# A nanobody against a Fictibacillus FeS cluster biogenesis protein

How does a binder grip a surface where glutamates and an aspartate sit among hydrophobic side chains? The acids are costly to strip of water, while their nonpolar neighbours favor being covered. That is the problem posed by this loop and strand of an FeS cluster biogenesis domain-containing protein from Fictibacillus. Nothing here was assayed: all structures and effects on binding are model predictions.

Target: MNIKWSGKAREAVNEWLDKKDGVLKLKYDTEGCGCLVSGISALWLVPEPEENDVLAEGADPEIYYDKTTAVFFDENLLIDTNTSGSFVLKSESQILNSRMKLFSSAQ

Starting nanobody: QVQLVESGGGLVQAGGSLRLSCAASRRISSSLPMAWFRQAPGKEREFVAKIKGSGSSTTYGDSVKGRFTISRDKGKNTVYLQMDSLKPEDTAVYYCAASRIVSAGTSPDEYDYWGQGTQVTVSS

Folding the sequences together gives this model.
């Protein structure tokens, strides 16, 4: 899976990451909706990658994703910002999340 | 995106030692495996050694265990293969590889980035 940052998104995430430790992970998160078949993409800062994780191609800063949930995304992704400063996850054909949140894991 | 360049190959007598180096064009996360493979003429690529973490997780092929040592520098840009007690059957092209898969094992198919190889020839 290839993931790119837009210029504005890259600046925003690097500012947010300043003096923080960990790695970014793109998750398909069902916790916020309570639905097993429907979920929400989100970025998480986690201490380290997990066993099922794969490093996405193209992203700087680097993004990991869980290969077992990769089916819920597309092969080529762009992370952009909207006018409110939130992250937007896009594919070539559609917006996958227009207000993608960035979480910091306590663990 | 990552380029790997091997060095340190050459001709050595049986019982001798060589140290191979693999330089990465950029820093590679310690959570991602790096490995050495080798290929003798007419044979498939054979797993030699894998390193993950800061050097706390290493795996060796049965034919080299106890003779070869994989290590990595603190900057995580360079991986080494110390080869001791070399035998003629160790003669091969040695390849450095890196994976994007955290759980990559001993299969070449799990590795995404490859060097061009360095020749090791062990004479009897």
């Amino acid at each position: 899976m290839n993931i790119k940052w837009s210029g504005k998104a890259r600046e925003a995430v690097n500012e947010w990451l300043d003096k923080k430790d960990g790695v970014l992970k793109l998750k398909y998160d069902t916790e916020g909706c309570g639905c097993l078949v429907s979920g929400i993409s989100a970025l998480w800062l986690v201490p380290e990658p997990e066993e099922n994780d794969v490093l996405a191609e193209g992203a700087d800063p680097e993004i990991y994703y869980d290969k077992t949930t990769a089916v819920f995304f597309d092969e080529n992704l762009l992370i952009d910002t909207n006018t409110s400063g939130s992250f937007v996850l896009k594919s070539e054909s559609q917006i996958l999340n227009s207000r993608m949140k960035l979480f910091s894991s306590a663990q | 995106q990552v380029q790997l360049v091997e060095s340190g190959g050459g001709l050595v007598q049986a019982g001798g030692s060589l140290r191979l180096s693999c330089a990465a064009s950029r820093r590679i996360s310690s959570s991602l495996p790096m490995a050495w493979f080798r290929q003798a003429p007419g044979k498939e690529r054979e797993f030699v050694a894998k390193i993950k973490g800061s050097g706390s997780s290493t795996t060796y092929g049965d034919s080299v265990k106890g003779r070869f040592t994989i290590s990595r520098d603190k900057g995580k840009n360079t991986v080494y293969l110390q080869m001791d007690s070399l035998k003629p059957e160790d003669t091969a092209v040695y390849y450095c590889a890196a994976s994007r898969i955290v759980s990559a094992g001993t299969s070449p198919d799990e590795y995404d980035y490859w060097g061009q190889g360095t020749q090791v020839t062990v004479s009897s």

Numbering runs sequentially along each chain, without an antibody scheme. The nanobody meets the target through CDR1 and CDR3. Each candidate is compared with the parent, the best design up to that point.

## V102K

The binder's Val102, in CDR3, rests against target Glu50, Glu51 and Asp53, and shares a backbone hydrogen bond with Asp53. Swapped into the parent, V102K is predicted to impair binding. The candidate cannot be placed reliably. Lysine complements the acids on paper, but may be too long for this spot.

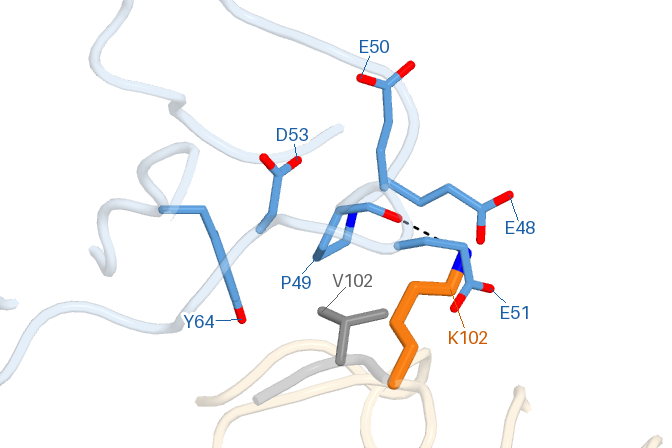
V102K near target Glu50, Glu51 and Asp53, with the old side chain gray, the new one orange and target residues blue. Only one of the repeated predictions is pictured each time, with dashes for its possible hydrogen bonds; a bond that most other predictions lack is treated as absent in the text.

## R100K

Arg100, also in CDR3, lies along target Val54, Leu55 and Glu57, hydrogen-bonding to the Leu55 backbone and forming a salt bridge with Glu57. Were the binder to take on R100K, the expected result would be a large loss of binding. No dependable arrangement emerges. Charge is conserved, so arginine's reach and flat, hydrogen-bonding guanidinium probably matter.

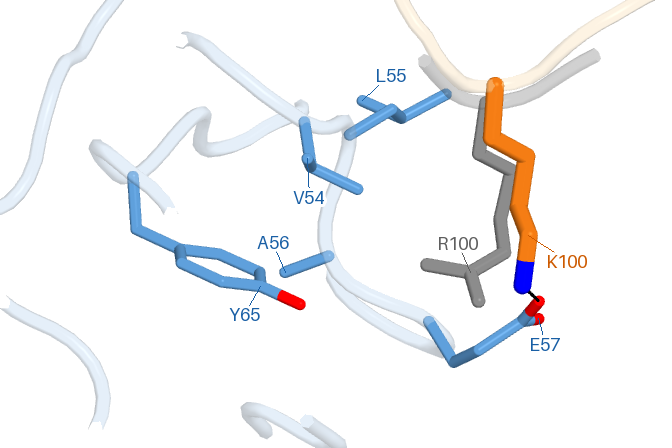
R100K beside target Val54, Leu55 and Glu57.

## R26K

Arg26, in CDR1, has no consistent contact with the target. R26K renders the binder neither more nor less potent in the model. Lysine stays unengaged too. Elsewhere, binder Lys52 pairs with target Glu51 and binder Ser103 hydrogen-bonds to target Lys67, without net benefit, so the parent stays.

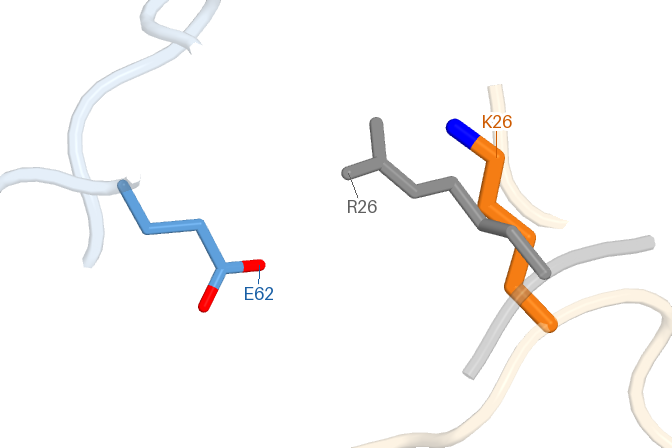
R26K with target Glu62.

## L32N

Leu32, in CDR1, leans on the target's Leu55. Introduced into the parent, L32N weakens predicted binding. The docking becomes uncertain, plausibly because a polar amide is a poor partner for leucine.

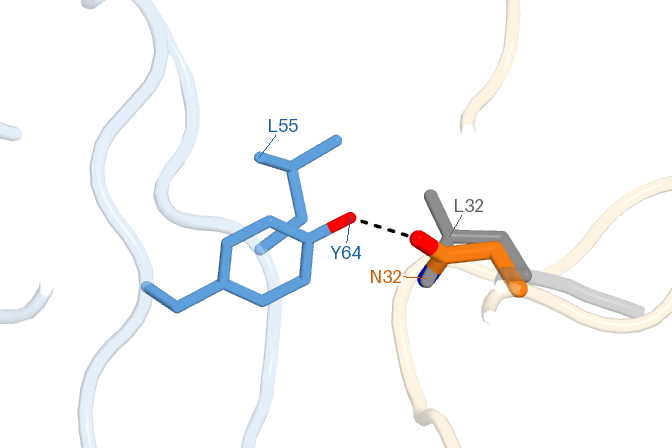
L32N near target Leu55 and Tyr64.

## T106Y

Thr106 belongs to CDR3 but makes no lasting target contact. Were the binder to adopt T106Y, computed binding would be about the same. The ring finds no partner either, apparently sitting too far away, and the mutation is not kept.

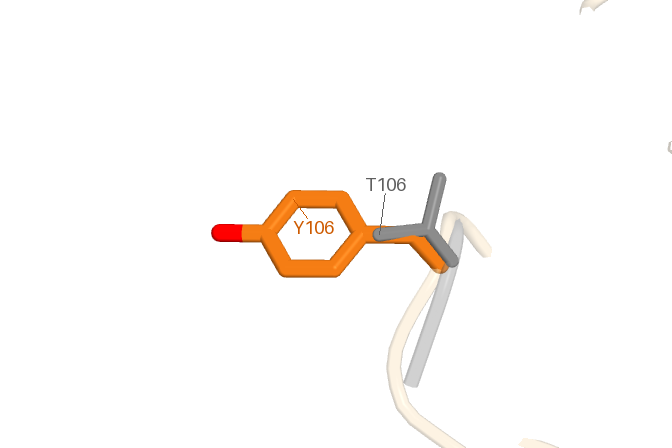
T106Y, with no target residue close enough to draw.

## L32T

This mutation shortens the binder leucine that meets target Leu55. L32T renders the binder less potent in the prediction. Its placement is unresolved; threonine is probably too short and polar to replace a leucine-to-leucine contact.

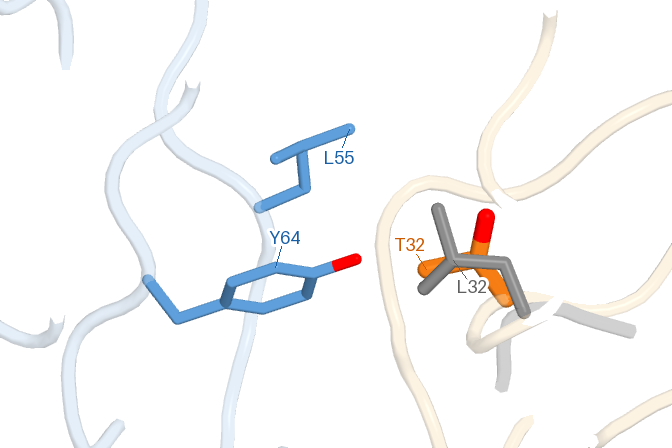
L32T near target Leu55 and Tyr64.

## V102F

Here an aromatic ring replaces the binder valine lying against target Glu50, Glu51 and Asp53. Swapped into the parent, V102F severely impairs modelled binding. No trustworthy complex results. Alongside lysine, this suggests limited room, whether the newcomer is charged or hydrophobic.

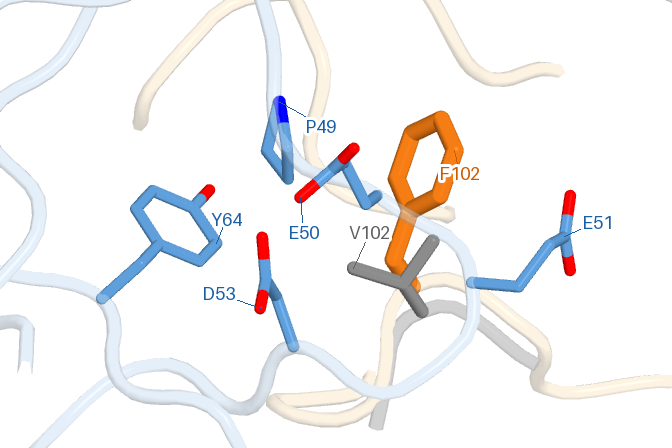
V102F among target Pro49, Glu50, Glu51, Asp53 and Tyr64.

## R100E

This candidate reverses the charge of the binder residue that pairs with target Glu57 and bonds to the Leu55 backbone. With R100E, the expected result is a large loss of binding. The model settles on no clear geometry. Glutamate lacks arginine's side-chain donors and would likely repel Glu57.

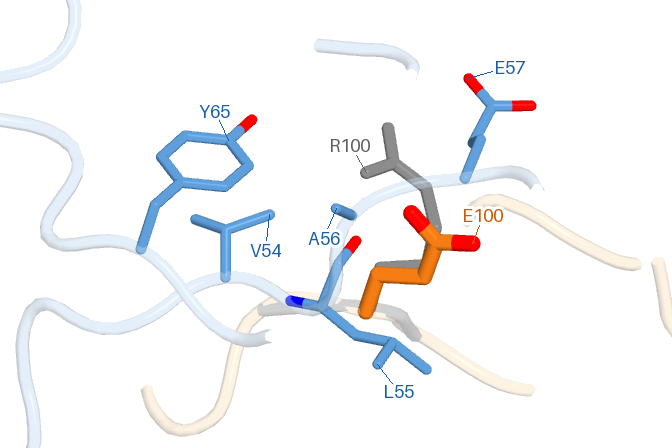
R100E laid onto the earlier design's pose, beside target Val54, Leu55 and Glu57.

## L32R

Arginine now replaces binder Leu32, the neighbour of target Leu55. L32R makes the binder far less potent by prediction, and leaves its docking in doubt. Asparagine, threonine and arginine all fare worse than leucine, pointing to a need for nonpolar contact despite the acidic surroundings.

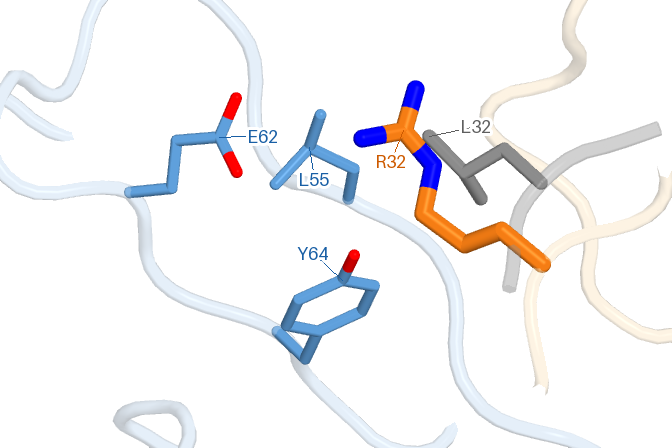
L32R near target Leu55, Glu62 and Tyr64.

## S31H

The binder's Ser31, in CDR1, touches target Pro49. Swapped into the parent, S31H boosts predicted binding. Histidine keeps Pro49 and also reaches Glu48, its polar ring probably covering more of the loop while tolerating the acid. This candidate becomes the parent.

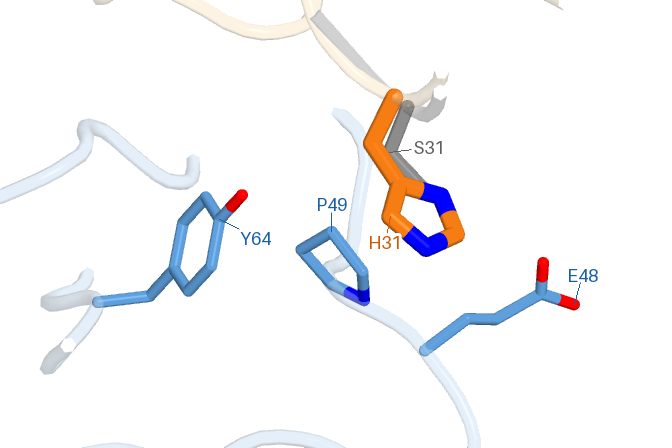
S31H with target Glu48, Pro49 and Tyr64.

## I101L

Ile101, in CDR3, contacts Val54 on the target strand. Were the binder to take on I101L, the computed result would be an improvement in binding. Leucine trades Val54 for Lys67 in a target helix. Moving the branch away from the backbone may ease the fit, though the contacts alone do not explain the gain. I101L is carried forward with S31H.

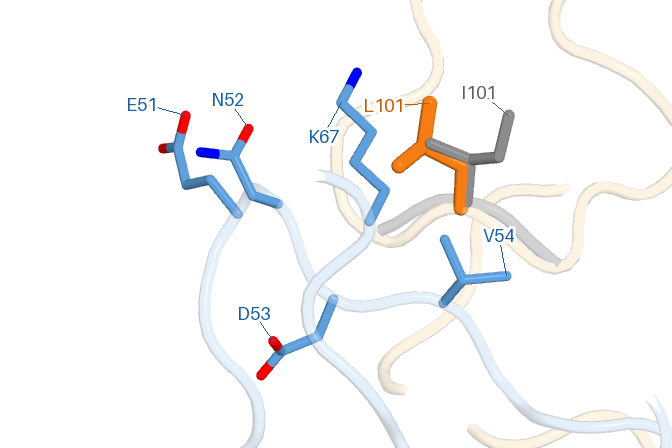
I101L near target Asn52, Val54 and Lys67.

## V102I

In this parent, binder Val102 nestles among target Pro49, Glu50, Glu51, Asp53 and Tyr64, with its backbone bonded to Asp53. V102I renders the binder less potent in the model. Isoleucine keeps those contacts, but binder Ser29 loses its hydrogen bond to Tyr64. Even one extra carbon seems to crowd the site.

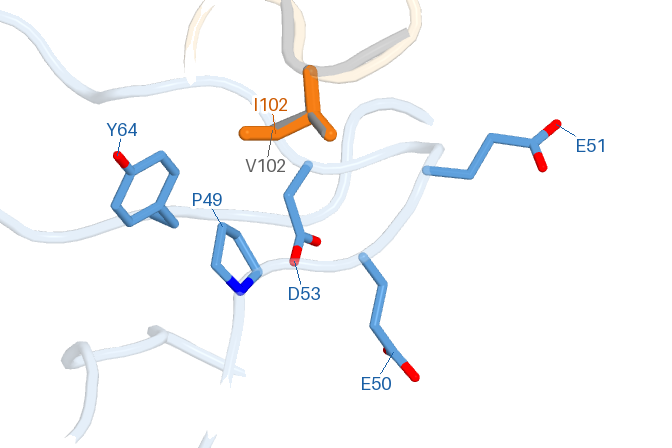
V102I among target Pro49, Glu50, Glu51, Asp53 and Tyr64.

## Y113W

Tyr113, at the end of CDR3, only grazes target Glu57. Placed in the parent, Y113W does not appreciably alter predicted binding. Tryptophan makes no persistent contact, suggesting that this position is peripheral, and tyrosine stays.

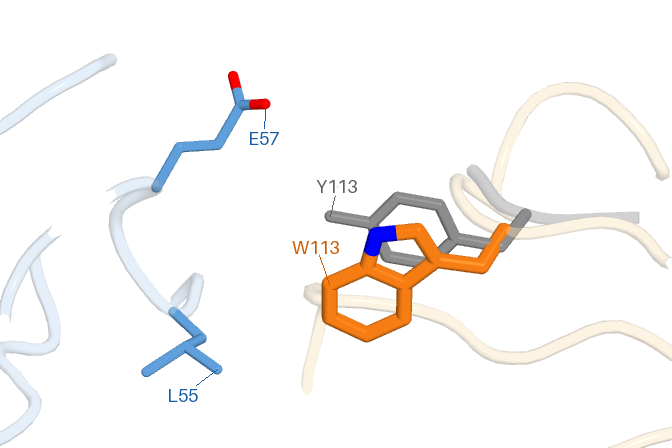
Y113W near target Leu55 and Glu57.

## S103G

The binder's Ser103, in CDR3, sits against target Glu51 and hydrogen-bonds to its backbone through both main chain and hydroxyl. Were the binder to adopt S103G, the expected result would be stronger binding.

Glycine retains the main-chain bond. Binder Lys52, in CDR2, gains a salt bridge with Glu51, and Leu101 meets target Asn52, while Arg100 gives up its packing against Leu55. Removing the side chain may let the loop settle more comfortably. The salt bridge alone is a doubtful explanation, since it also appeared with R26K to no advantage. S103G joins the parent.

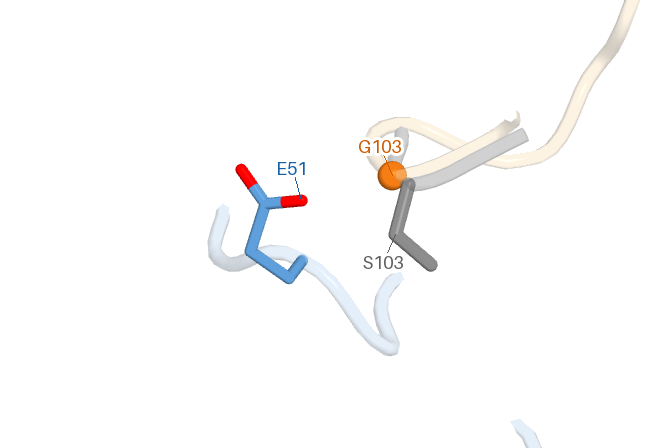
S103G beside target Glu51.

## G103H

Binder Gly103 engages target Glu51 solely through a backbone hydrogen bond. G103H renders the binder much less potent in the prediction. Histidine keeps the bond and touches Glu51, and Arg100 regains its Leu55 packing, but Lys52 loses its salt bridge and Leu101 leaves target Asn52. The ring appears to undo the arrangement glycine allows.

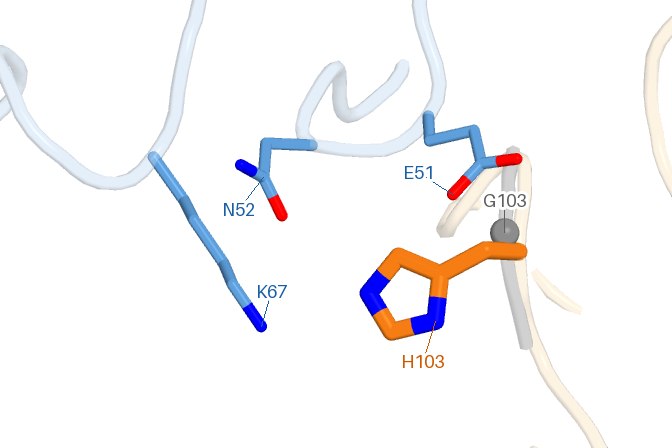
G103H near target Glu51, Asn52 and Lys67.

## G103V

Next, a branched side chain replaces the binder glycine bonded to target Glu51. Swapped into the parent, G103V sharply impairs computed binding. Valine touches Glu51 but loses the backbone bond. Binder Lys52 and Val102 also let go of Glu51, and Leu101 shifts from target Asn52 to Val54. Branching so near the main chain probably distorts the loop.

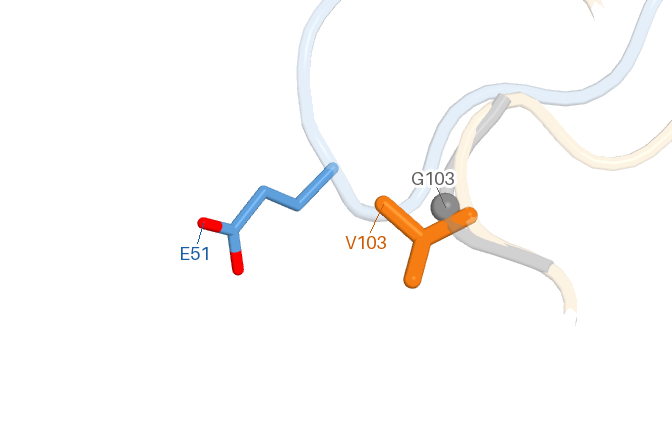
G103V beside target Glu51.

## G103A

Alanine adds just a methyl where binder Gly103 bonds to target Glu51. Were the binder to take on G103A, the predicted result would be a loss of binding. The contacts rearrange as with histidine: the backbone bond survives, while the Lys52 salt bridge and Leu101's contact with target Asn52 go. The penalty is smaller, but even a methyl seems to cost space or backbone freedom.

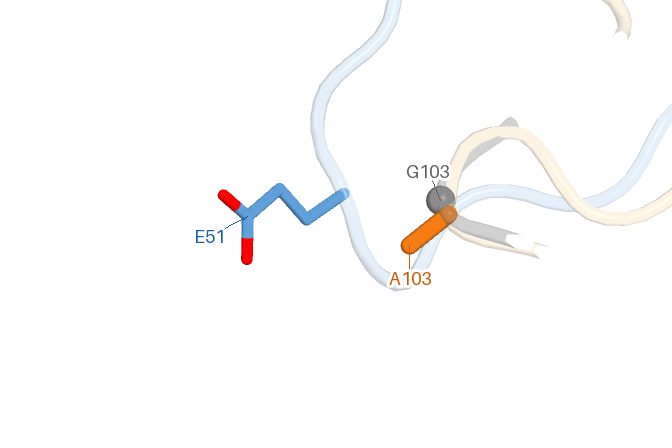
G103A beside target Glu51.

## S29F

The binder's Ser29, in CDR1, hydrogen-bonds to target Tyr64. S29F renders the binder less potent in the model. Phenylalanine finds no stable contact, and the missing hydroxyl is the likely cost. Renewed packing of binder Arg100 against Leu55 and Leu101 against Lys67 does not compensate.

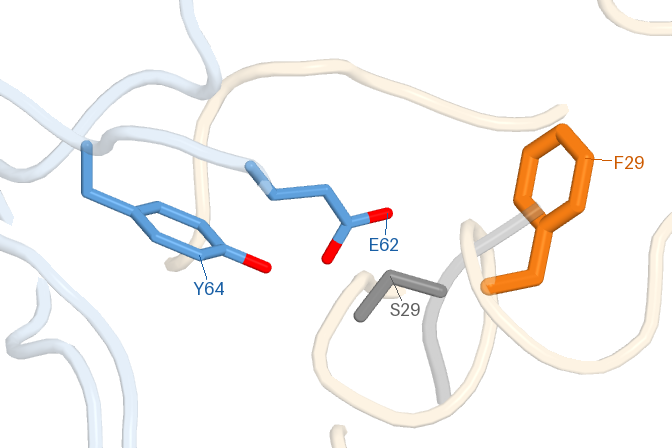
S29F near target Glu62 and Tyr64.

## G103F

This mutation puts a phenyl ring on binder Gly103, the backbone partner of target Glu51. Swapped into the parent, G103F greatly impairs predicted binding. The complex can no longer be modelled with confidence, consistent with a position that has little tolerance for side chains.

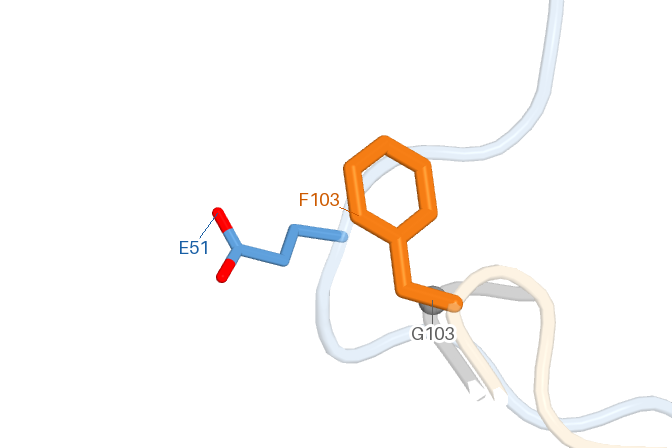
G103F beside target Glu51.

## The resulting design

The best design carries S31H, I101L and S103G. It is predicted to bind far better than the starting nanobody, with a confidently modelled interface.

Final nanobody: QVQLVESGGGLVQAGGSLRLSCAASRRISSHLPMAWFRQAPGKEREFVAKIKGSGSSTTYGDSVKGRFTISRDKGKNTVYLQMDSLKPEDTAVYYCAASRLVGAGTSPDEYDYWGQGTQVTVSS

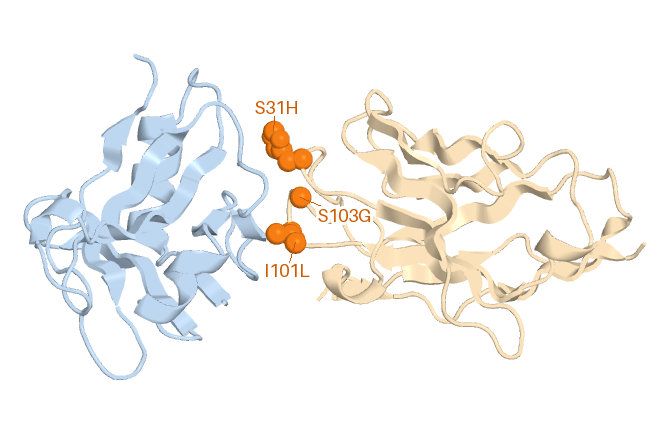
The whole final complex, with the target pale blue, the binder pale orange and side chains that differ from the start as orange spheres.

## What this target wants

The predictions favor a close-fitting CDR3 whose backbone hydrogen-bonds to target Leu55, Asp53 and Glu51. On the binder, that means arginine at 100 beside Val54 and Glu57, leucine at 101 near Asn52, a compact valine at 102, and glycine at 103, with Lys52 pairing with Glu51. In CDR1, they favor serine at 29 to bond with Tyr64, histidine at 31 over Glu48 and Pro49, and hydrophobic leucine at 32 against Leu55.

They argue against replacing Arg100, even with lysine, enlarging position 102, adding a side chain at 103, making 32 polar, or trading Ser29 for a bulky hydrophobe. The mutations tried at 26, 106 and 113 offer no predicted gain. Acidic as the site is, the model rewards shape and backbone fit over added positive charge.